Student: The target is an EthD family reductase from Acidobacteriota, with the sequence: MKSQEEHGMQRVTVLYPNAADTKFDFDYYLAKHVPWVAGLVGQKIEVRRGIASVSGSRAAFICVATIFIESAEQFKAVFAEHGAKILADIPNYTNSQPFVQIDEVLQG

The starting nanobody is: QVQLVESGGGVVQPGRSLRLSCAASGSTFYIFSMGWYRQAPGKQRELVASILPLIDDPNYADSVKGRFTISRDNSKNTMYLQMNSLKPEDTAVYYCYAIQVGLDRSGNLLEYDYWGQGTQVTVSS

Modelled complex:
């Protein structure tokens, strides 16, 4: 057998830095932005709110989102078509510029 | 208001390299669709290379594929064009170009385009 199924083990991780002046409208994000993007990618999006650092100080990221994707290629194709609008919506819920990376799950 | 400032143009001999830079103002640089256009004397302005926001997927005119590389550095709000193996036909004014998409909470879409003032590239023996 020369081929493997390799989908569903990759994630897009979206990390919103939490500076002193960071604002984040979770109500809009969860009610509008996330369902819209989830519909476009056809995949689950997990959202976590940063509570604190382990030391008890402010969390480094105010929000972390994980998009469950089948492949980087599938995500890039969706983003090539819709990405300008997806990115344009960010100011509607935050002044934080996210870091976005593609991960491979090595241990679940 | 977004401003685009090009730099790195100059006069070089055929076969040499140049790197163009386009510095953009503002904190929303990462959402721009950006690219380079060029206009040679007596010709219409043509797309040279473009790069999609976030995924940074590039697109190139056939005449420059394999010789030019577009890239961006969101931490510096700067886009680059590495031009290798330059030919006399690459002689032109090179313009930085950007599209900013705005979307309000009601879903109304606005698009703004911005042009730099251009930087001259001359390839001559």
């Amino acid at each position: 057998m020369k081929s493997q199924e390799e989908h569903g083990m990759q994630r897009v991780t979206v990390l919103y830095p939490n500076a002193a002046d960071t604002k984040f409208d979770f109500d809009y994000y969860l009610a509008k932005h996330v369902p819209w993007v989830a519909g476009l990618v056809g995949q689950k999006i997990e959202v976590r709110r940063g509570i604190a650092s382990v030391s008890g100080s402010r969390a480094a990221f105010i929000c972390v989102a994980t998009i469950f994707i089948e492949s980087a290629e599938q995500f890039k194709a969706v983003f090539a078509e819709h990405g300008a609008k997806i990115l344009a919506d960010i100011p509607n819920y935050t002044n934080s510029q996210p870091f976005v990376q593609i991960d491979e799950v090595l241990q679940g | 208001q977004v401003q685009l400032v090009e730099s790195g143009g100059g006069v070089v001999q055929p076969g040499r390299s140049l790197r163009l830079s386009c510095a953009a103002s503002g904190s929303t640089f990462y959402i721009f669709s950006m690219g380079w256009y060029r206009q040679a004397p007596g010709k219409q302005r043509e797309l040279v290379a473009s790069i999609l926001p976030l995924i940074d997927d590039p697109n190139y005119a056939d005449s420059v594929k394999g010789r030019f590389t577009i890239s961006r550095d969101n931490s510096k709000n700067t886009m680059y064009l590495q031009m290798n193996s330059l030919k006399p036909e690459d002689t032109a004014v090179y313009y930085c170009y950007a599209i900013q998409v705005g979307l309000d909470r009601s879903g109304n879409l606005l698009e703004y385009d911005y042009w730099g003032q251009g930087t001259q590239v001359t390839v001559s023996s």

Tutor: All structures and binding effects here are computed estimates that only experiments could confirm.

Student: The first step is Y30→V in the binder's CDR1, numbering each chain sequentially. The tyrosine lies against target Q97 and P98. What happens?

Tutor: The variant is predicted to bind more tightly and becomes the template, the design on which further substitutions are made. The pose shifts: V30 meets target L87 and P91, and binder F29 gains target I90, P91 and Q97. Binder I31 and P53 ease away from target L87, and binder L103 leaves target W36. The smaller side chain probably lets the neighbouring aromatic ring settle onto the target.

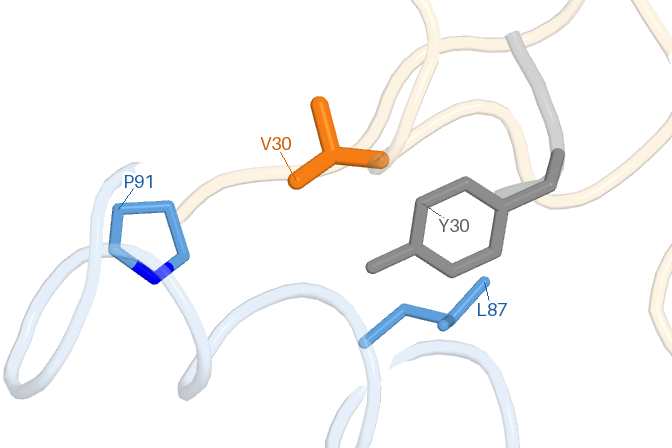
Y30→V beside target L87 and P91, with the old binder laid onto the new pose, the old side chain gray, the new one orange and target residues blue. These views use one predicted model apiece and draw its polar contacts as dashes; the text counts only contacts that most of the models share.

Student: What about V30→N/I99→E? V30 rests on target L87 and P91, while I99 in CDR3 has no consistent contact.

Tutor: The pair is predicted to impair binding, so the template stays. N30 only grazes those residues, E99 finds no steady partner, and target K85 trades binder L103 for binder L109. Either substitution could be responsible.

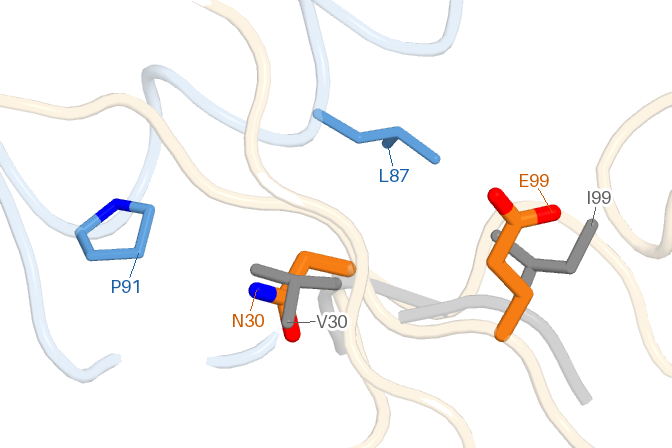
V30→N/I99→E, shown with target L87 and P91.

Student: Next is I55→L/L109→V. I55 in CDR2 contacts target K76 and F79, and L109 in CDR3 contacts target A84.

Tutor: This design is predicted to bind far more weakly, and has no reliable pose. Both substitutions preserve hydrophobic character, which suggests that side chain shape or reach matters at one or both sites.

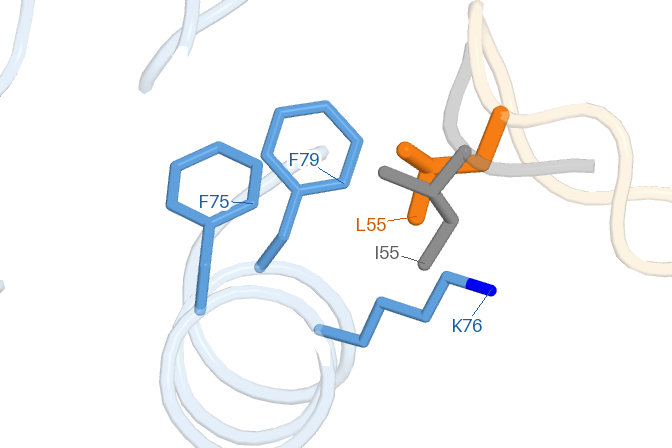
I55→L near target F75, K76 and F79.

Student: How does F29→M/L109→F fare? F29 spans target I90, P91, N95 and Q97, and L109 sits on target A84.

Tutor: It is predicted to bind more weakly. F109 covers more of the target, reaching A84, K85 and A88, but M29 makes no lasting contact and binder L103 loses target K85. A flexible methionine may be a poor replacement for a broad, flat ring, though the two effects are not separated.

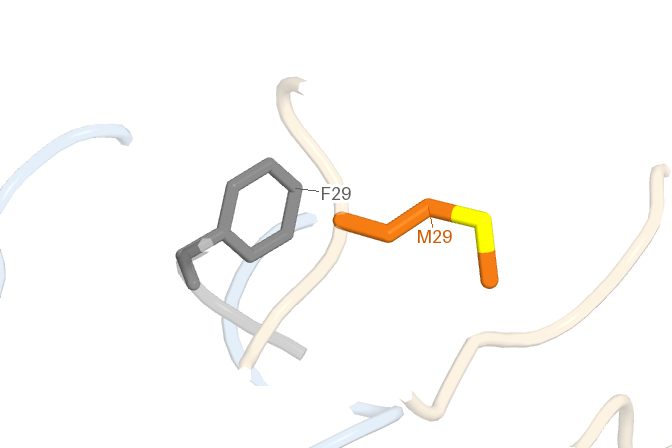
F29→M with the old binder laid onto the new pose and no target residue near enough to draw.

Student: And F32→M alone? This CDR1 ring lies on target F79, G83, A84 and L87.

Tutor: That is predicted to impair binding severely, leaving the binder without a dependable placement. Glycine and alanine make a low spot on a helix, here flanked by larger hydrophobic residues. Phenylalanine probably fills it in a way that a slender chain cannot, even a nonpolar one.

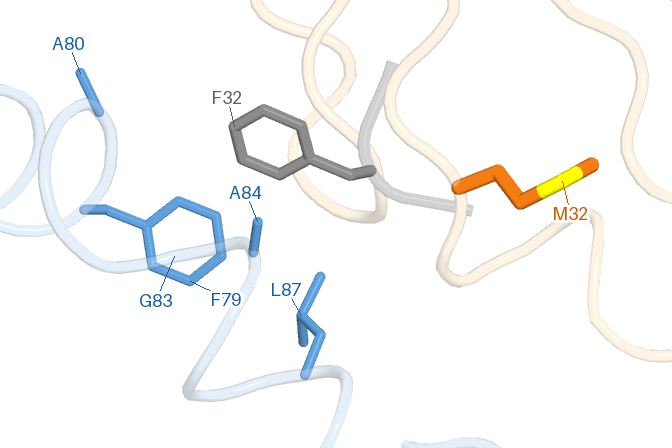
F32→M among target F79, A80, G83, A84 and L87.

Student: What does V101→W do? The valine, in CDR3, touches target A84, L87 and A88.

Tutor: With tryptophan, the nanobody is predicted to bind much more weakly, and its position becomes uncertain. The likely cause is crowding, since valine already sits against the helix and may leave no room for a double ring.

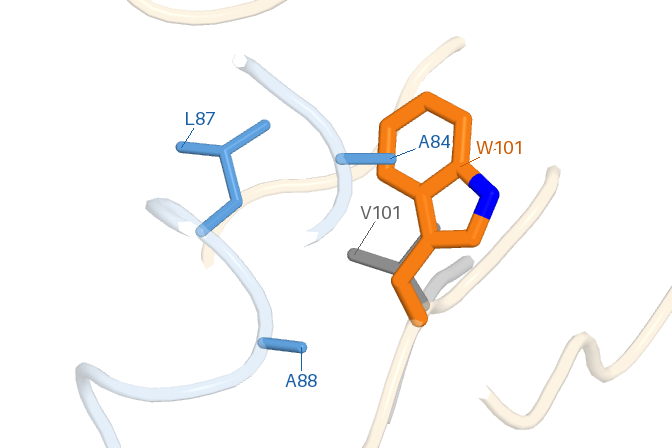
V101→W facing target A84, L87 and A88.

Student: Then comes I31→S/F32→S. I31 just brushes target L87, while F32 covers target F79, G83, A84 and L87.

Tutor: The serines are predicted to impair binding greatly, and no trustworthy pose emerges. Small polar side chains offer little nonpolar surface to bury. Losing the ring may be enough, given F32→M, but position 31 could contribute.

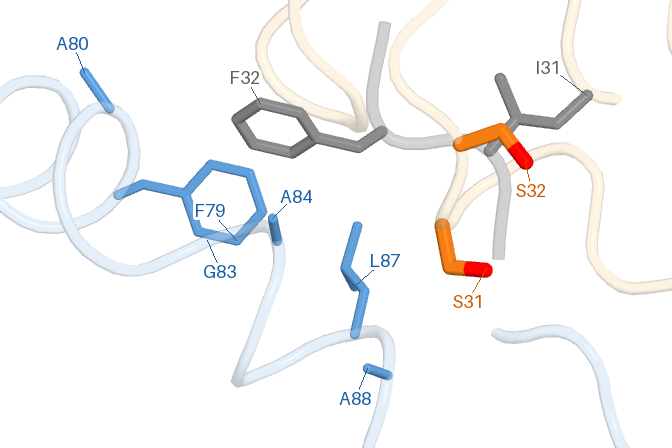
I31→S/F32→S with target F79, A80, G83, A84, L87 and A88.

Student: What about L109→V by itself, at the leucine that touches target A84?

Tutor: It is predicted to bind far more weakly, with no clear placement. Valine is shorter and branches next to the backbone, so it may fall short of the helix or disturb the loop. This could account for the I55→L/L109→V result, leaving the effect of I55→L unknown.

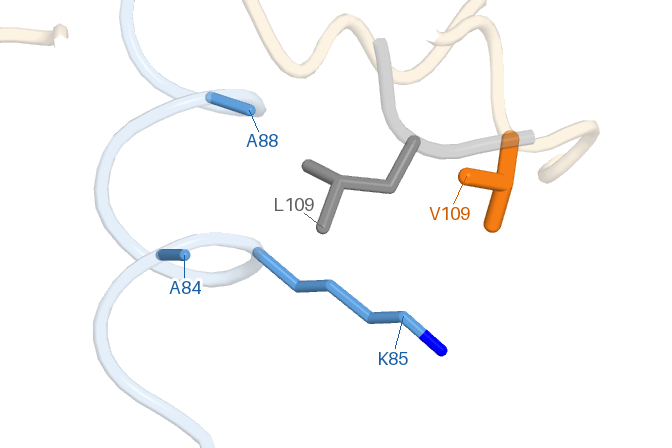
L109→V beside target A84, K85 and A88.

Student: Now L54→Y/G102→D/L103→G. L54 contacts target F79 and V100, G102 skims target A88, and L103 lies along target K85, A88 and D89.

Tutor: Together they are predicted to impair binding. Y54 adds target L87 and P98, and binder R105 reaches target Y28 and N92, hydrogen bonding to the latter's backbone. However, D102 still only skims target A88, G103 hardly meets target A88 and N92, and binder F29 loses target I90, P91 and Q97. The lost packing at binder positions 29 and 103 plausibly outweighs the gains.

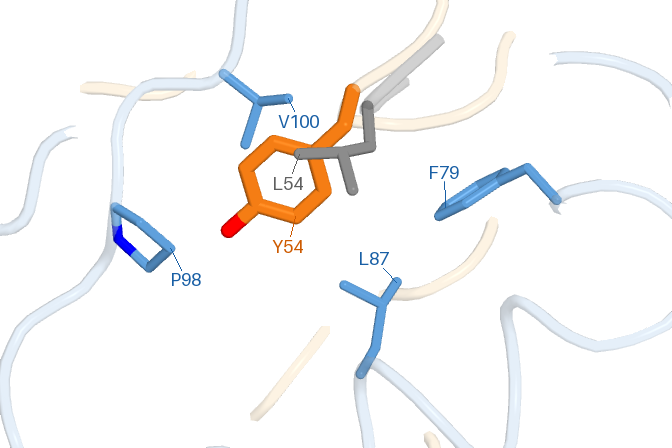
L54→Y among target F79, L87, P98 and V100.

Student: What follows from V30→N/N108→G/E111→K? V30 contacts target L87 and P91, and neither CDR3 residue has a steady partner.

Tutor: This variant is predicted to bind more tightly, and all three substitutions enter the template. N30 keeps both contacts, G108 stays clear of the target, and K111 brushes target A84. The contacts do not explain the gain. Glycine might ease a turn, or the charge reversal might help. Since V30→N also appeared in a losing pair, the accompanying substitutions appear to matter.

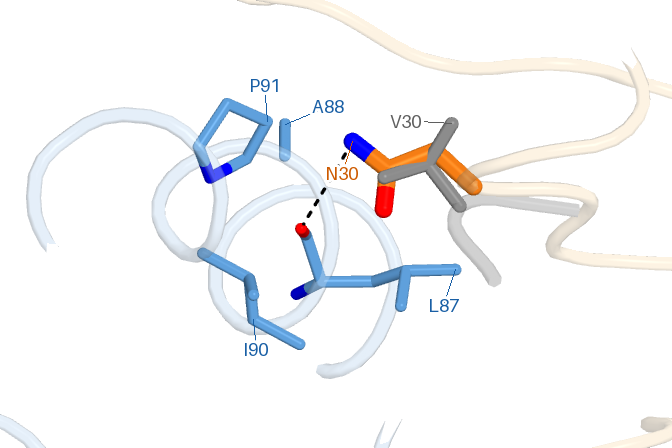
V30→N with target L87, A88, I90 and P91.

Student: On that template, what about F29→Y/F32→N/K111→S? F29 now touches target I90, P91, N95, S96 and Q97. F32 holds target F79, G83, A84 and L87, and K111 grazes target A84.

Tutor: The combination is predicted to impair binding sharply, and the pose is unresolved. Loss of F32 is the natural suspect after the earlier steps, so this says little about tyrosine at binder position 29.

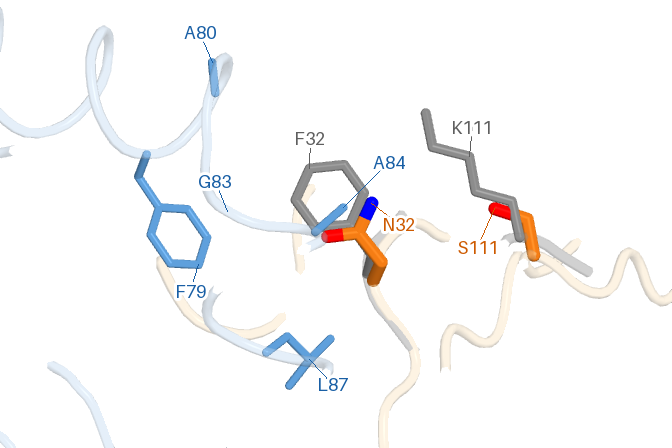
F32→N/K111→S with target F79, A80, G83, A84 and L87.

Student: And F32→R/L52→Y/L103→Y? F32 occupies that same patch, L52 in CDR2 touches target F79 and A80, and L103 touches target K85, A88 and D89.

Tutor: The nanobody is predicted to bind much more weakly, in a different pose. R32 forms a salt bridge with target D25, contacts target Y28 and N92, and hydrogen bonds to the latter's backbone. Y52 meets target Y28 and K32. Y103 lies on target T94 and N95 and hydrogen bonds to the backbone of target P91 and T94. These polar links apparently cannot replace the hydrophobic fit along the helix.

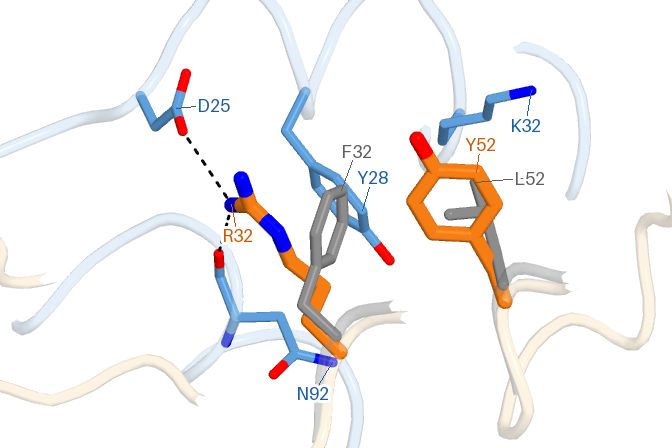
F32→R/L52→Y with target D25, Y28, K32 and N92, the old binder laid onto the new pose.

Student: Consider F29→W/N30→K/L52→A. F29 covers target I90, P91 and N95 through Q97, N30 meets target L87 and P91, and L52 meets target F79 and A80.

Tutor: This step is predicted to impair binding. W29 retains only target P91, S96 and Q97, K30 retains only target P91, and A52 scarcely reaches target F79. Every site loses contact, so the cost may be shared. Even the larger side chains touch less.

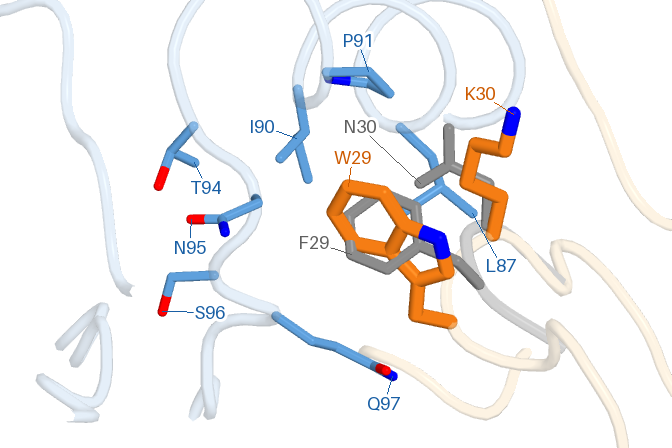
F29→W/N30→K beside target L87, I90, P91 and T94 through Q97.

Student: What happens with I31→R? The isoleucine makes only glancing contact with target L87.

Tutor: Arginine there is predicted to impair binding heavily, with no convincing pose. So light a contact does not explain this. Isoleucine may support the shape of CDR1, or a long charged side chain may be hard to accommodate at the interface's edge.

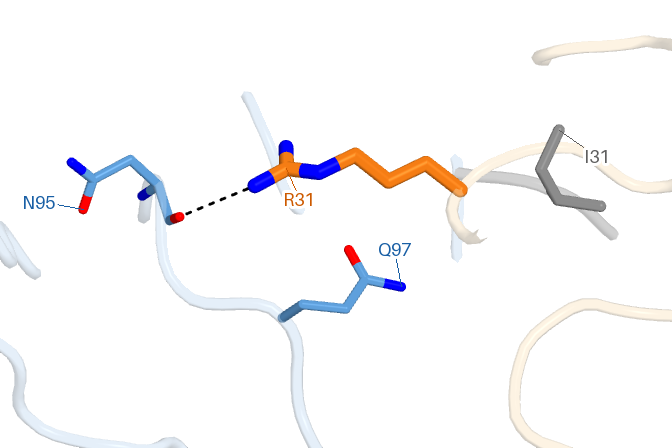
I31→R near target N95 and Q97.

Student: How about L52→T/I55→P/L103→I? L52 rests on target F79 and A80, I55 on target K76 and F79, and L103 on target K85, A88 and D89.

Tutor: The resulting design is predicted to bind far more weakly and cannot be placed with confidence. Threonine reduces nonpolar surface, proline restricts the backbone, and isoleucine moves a branch point. Any of these could spoil the fit.

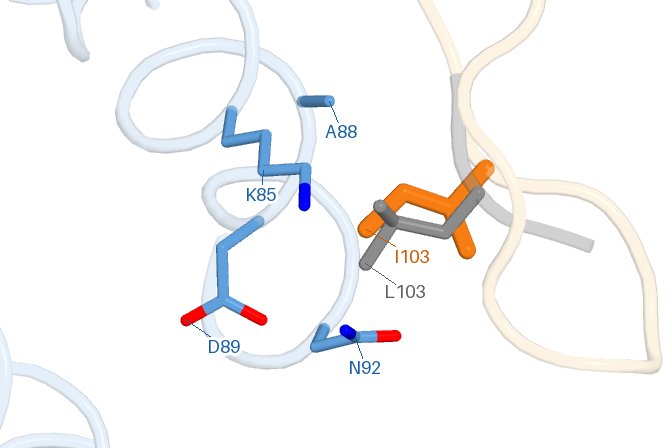
L103→I with target K85, A88, D89 and N92.

Student: And L103→F alone, replacing the leucine on target K85, A88 and D89?

Tutor: It is predicted to bind more weakly. F103 touches the same residues, so the contacts offer no clear reason. Leucine may simply follow this surface better than a rigid ring does.

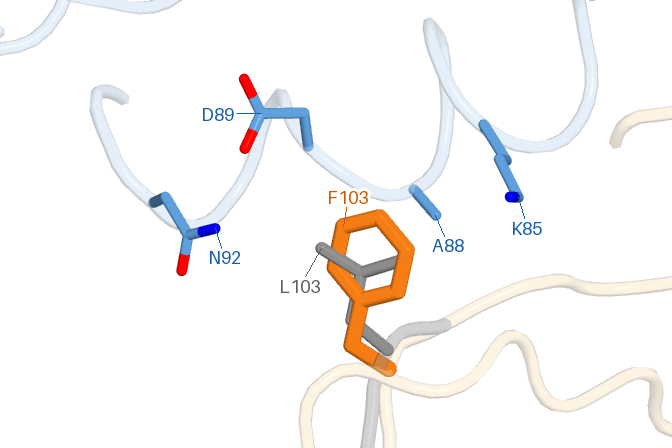
L103→F with target K85, A88, D89 and N92.

Student: What does G102→A/R105→K do? G102 lightly touches target A88, and R105 has no stable contact in this template.

Tutor: The pair is predicted to improve binding, and both are carried into the template. A102 still only brushes target A88, and K105 has no steady partner, so the contacts leave the gain unexplained. Alanine might steady CDR3 by limiting backbone freedom, but the lysine could also be responsible.

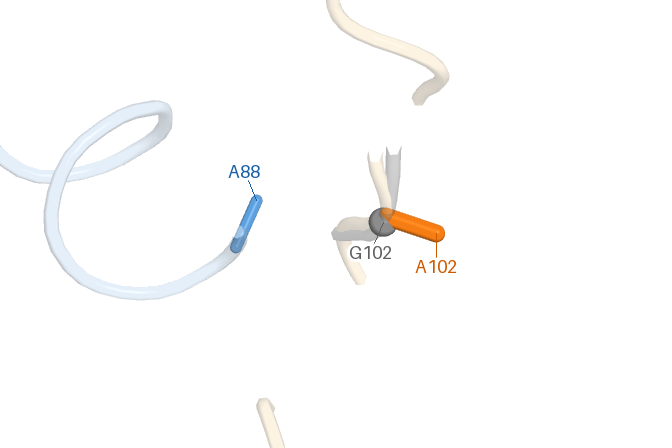
G102→A beside target A88.

Student: What about F32→I/L54→F/I55→S? F32 contacts target F79, G83, A84 and L87, L54 contacts target F79, P98 and V100, and I55 contacts target K76 and F79.

Tutor: This variant is predicted to bind much more weakly and lacks a reliable pose, so the template stands. All three positions surround target F79, and changing them together probably disrupts that hydrophobic cluster.

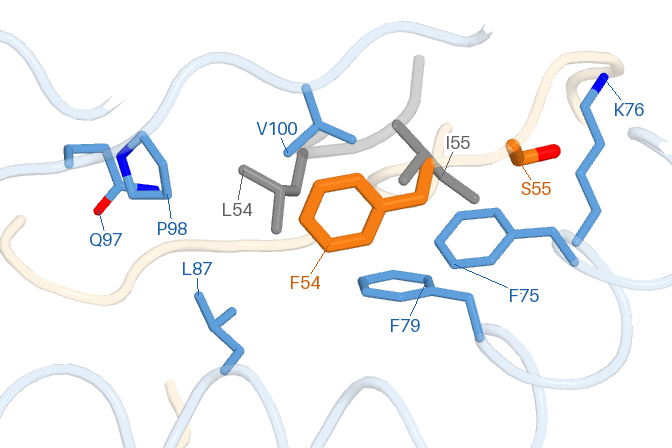
L54→F/I55→S with target F75, K76, F79, L87, Q97, P98 and V100, the variant laid onto the earlier design's pose.

Student: Which design comes out best overall?

Tutor: The one carrying Y30→N/G102→A/R105→K/N108→G/E111→K. It is predicted to bind far more tightly than the starting nanobody, with moderate confidence in the modelled interface. Its sequence is: QVQLVESGGGVVQPGRSLRLSCAASGSTFNIFSMGWYRQAPGKQRELVASILPLIDDPNYADSVKGRFTISRDNSKNTMYLQMNSLKPEDTAVYYCYAIQVALDKSGGLLKYDYWGQGTQVTVSS

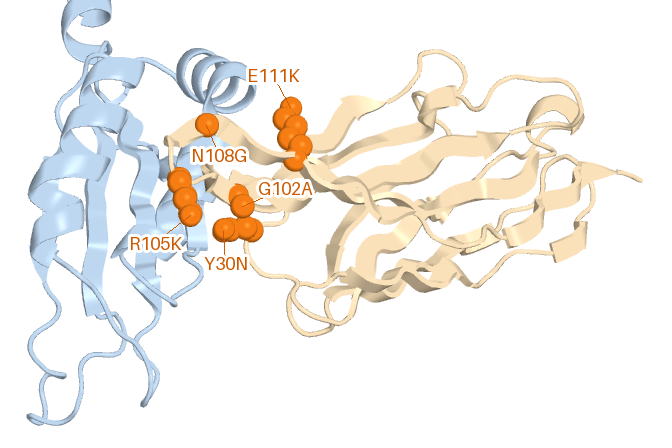
The whole final complex, with the target pale blue, the binder pale orange and side chains that differ from the start as orange spheres.

Student: So what does this target want from a binder?

Tutor: The predictions favor closely fitted, mostly hydrophobic contact along the target's helical surface from K76 to P91. In CDR1, they favor F32 over target F79, G83, A84 and L87, and F29 against target I90, P91 and the following loop. Beside them, binder position 30 suits a compact residue such as valine or asparagine, and position 31 is best left as isoleucine.

In CDR2, the favored design keeps aliphatic L52, L54 and I55 around target F79, although none is tested alone, and binder D57 touches target K76. In CDR3, the predictions favor a small V101 against target A84, L87 and A88, with leucines at binder positions 103 and 109. Binder G107 adds a backbone hydrogen bond to target K85.

They argue against removing the binder's F32 ring, putting arginine at 31, placing a bulky aromatic at 101 or 103, or shortening 109 to valine. The predicted gains come from steps that keep the main hydrophobic side chains while adjusting binder position 30 and CDR3 residues with little or no target contact.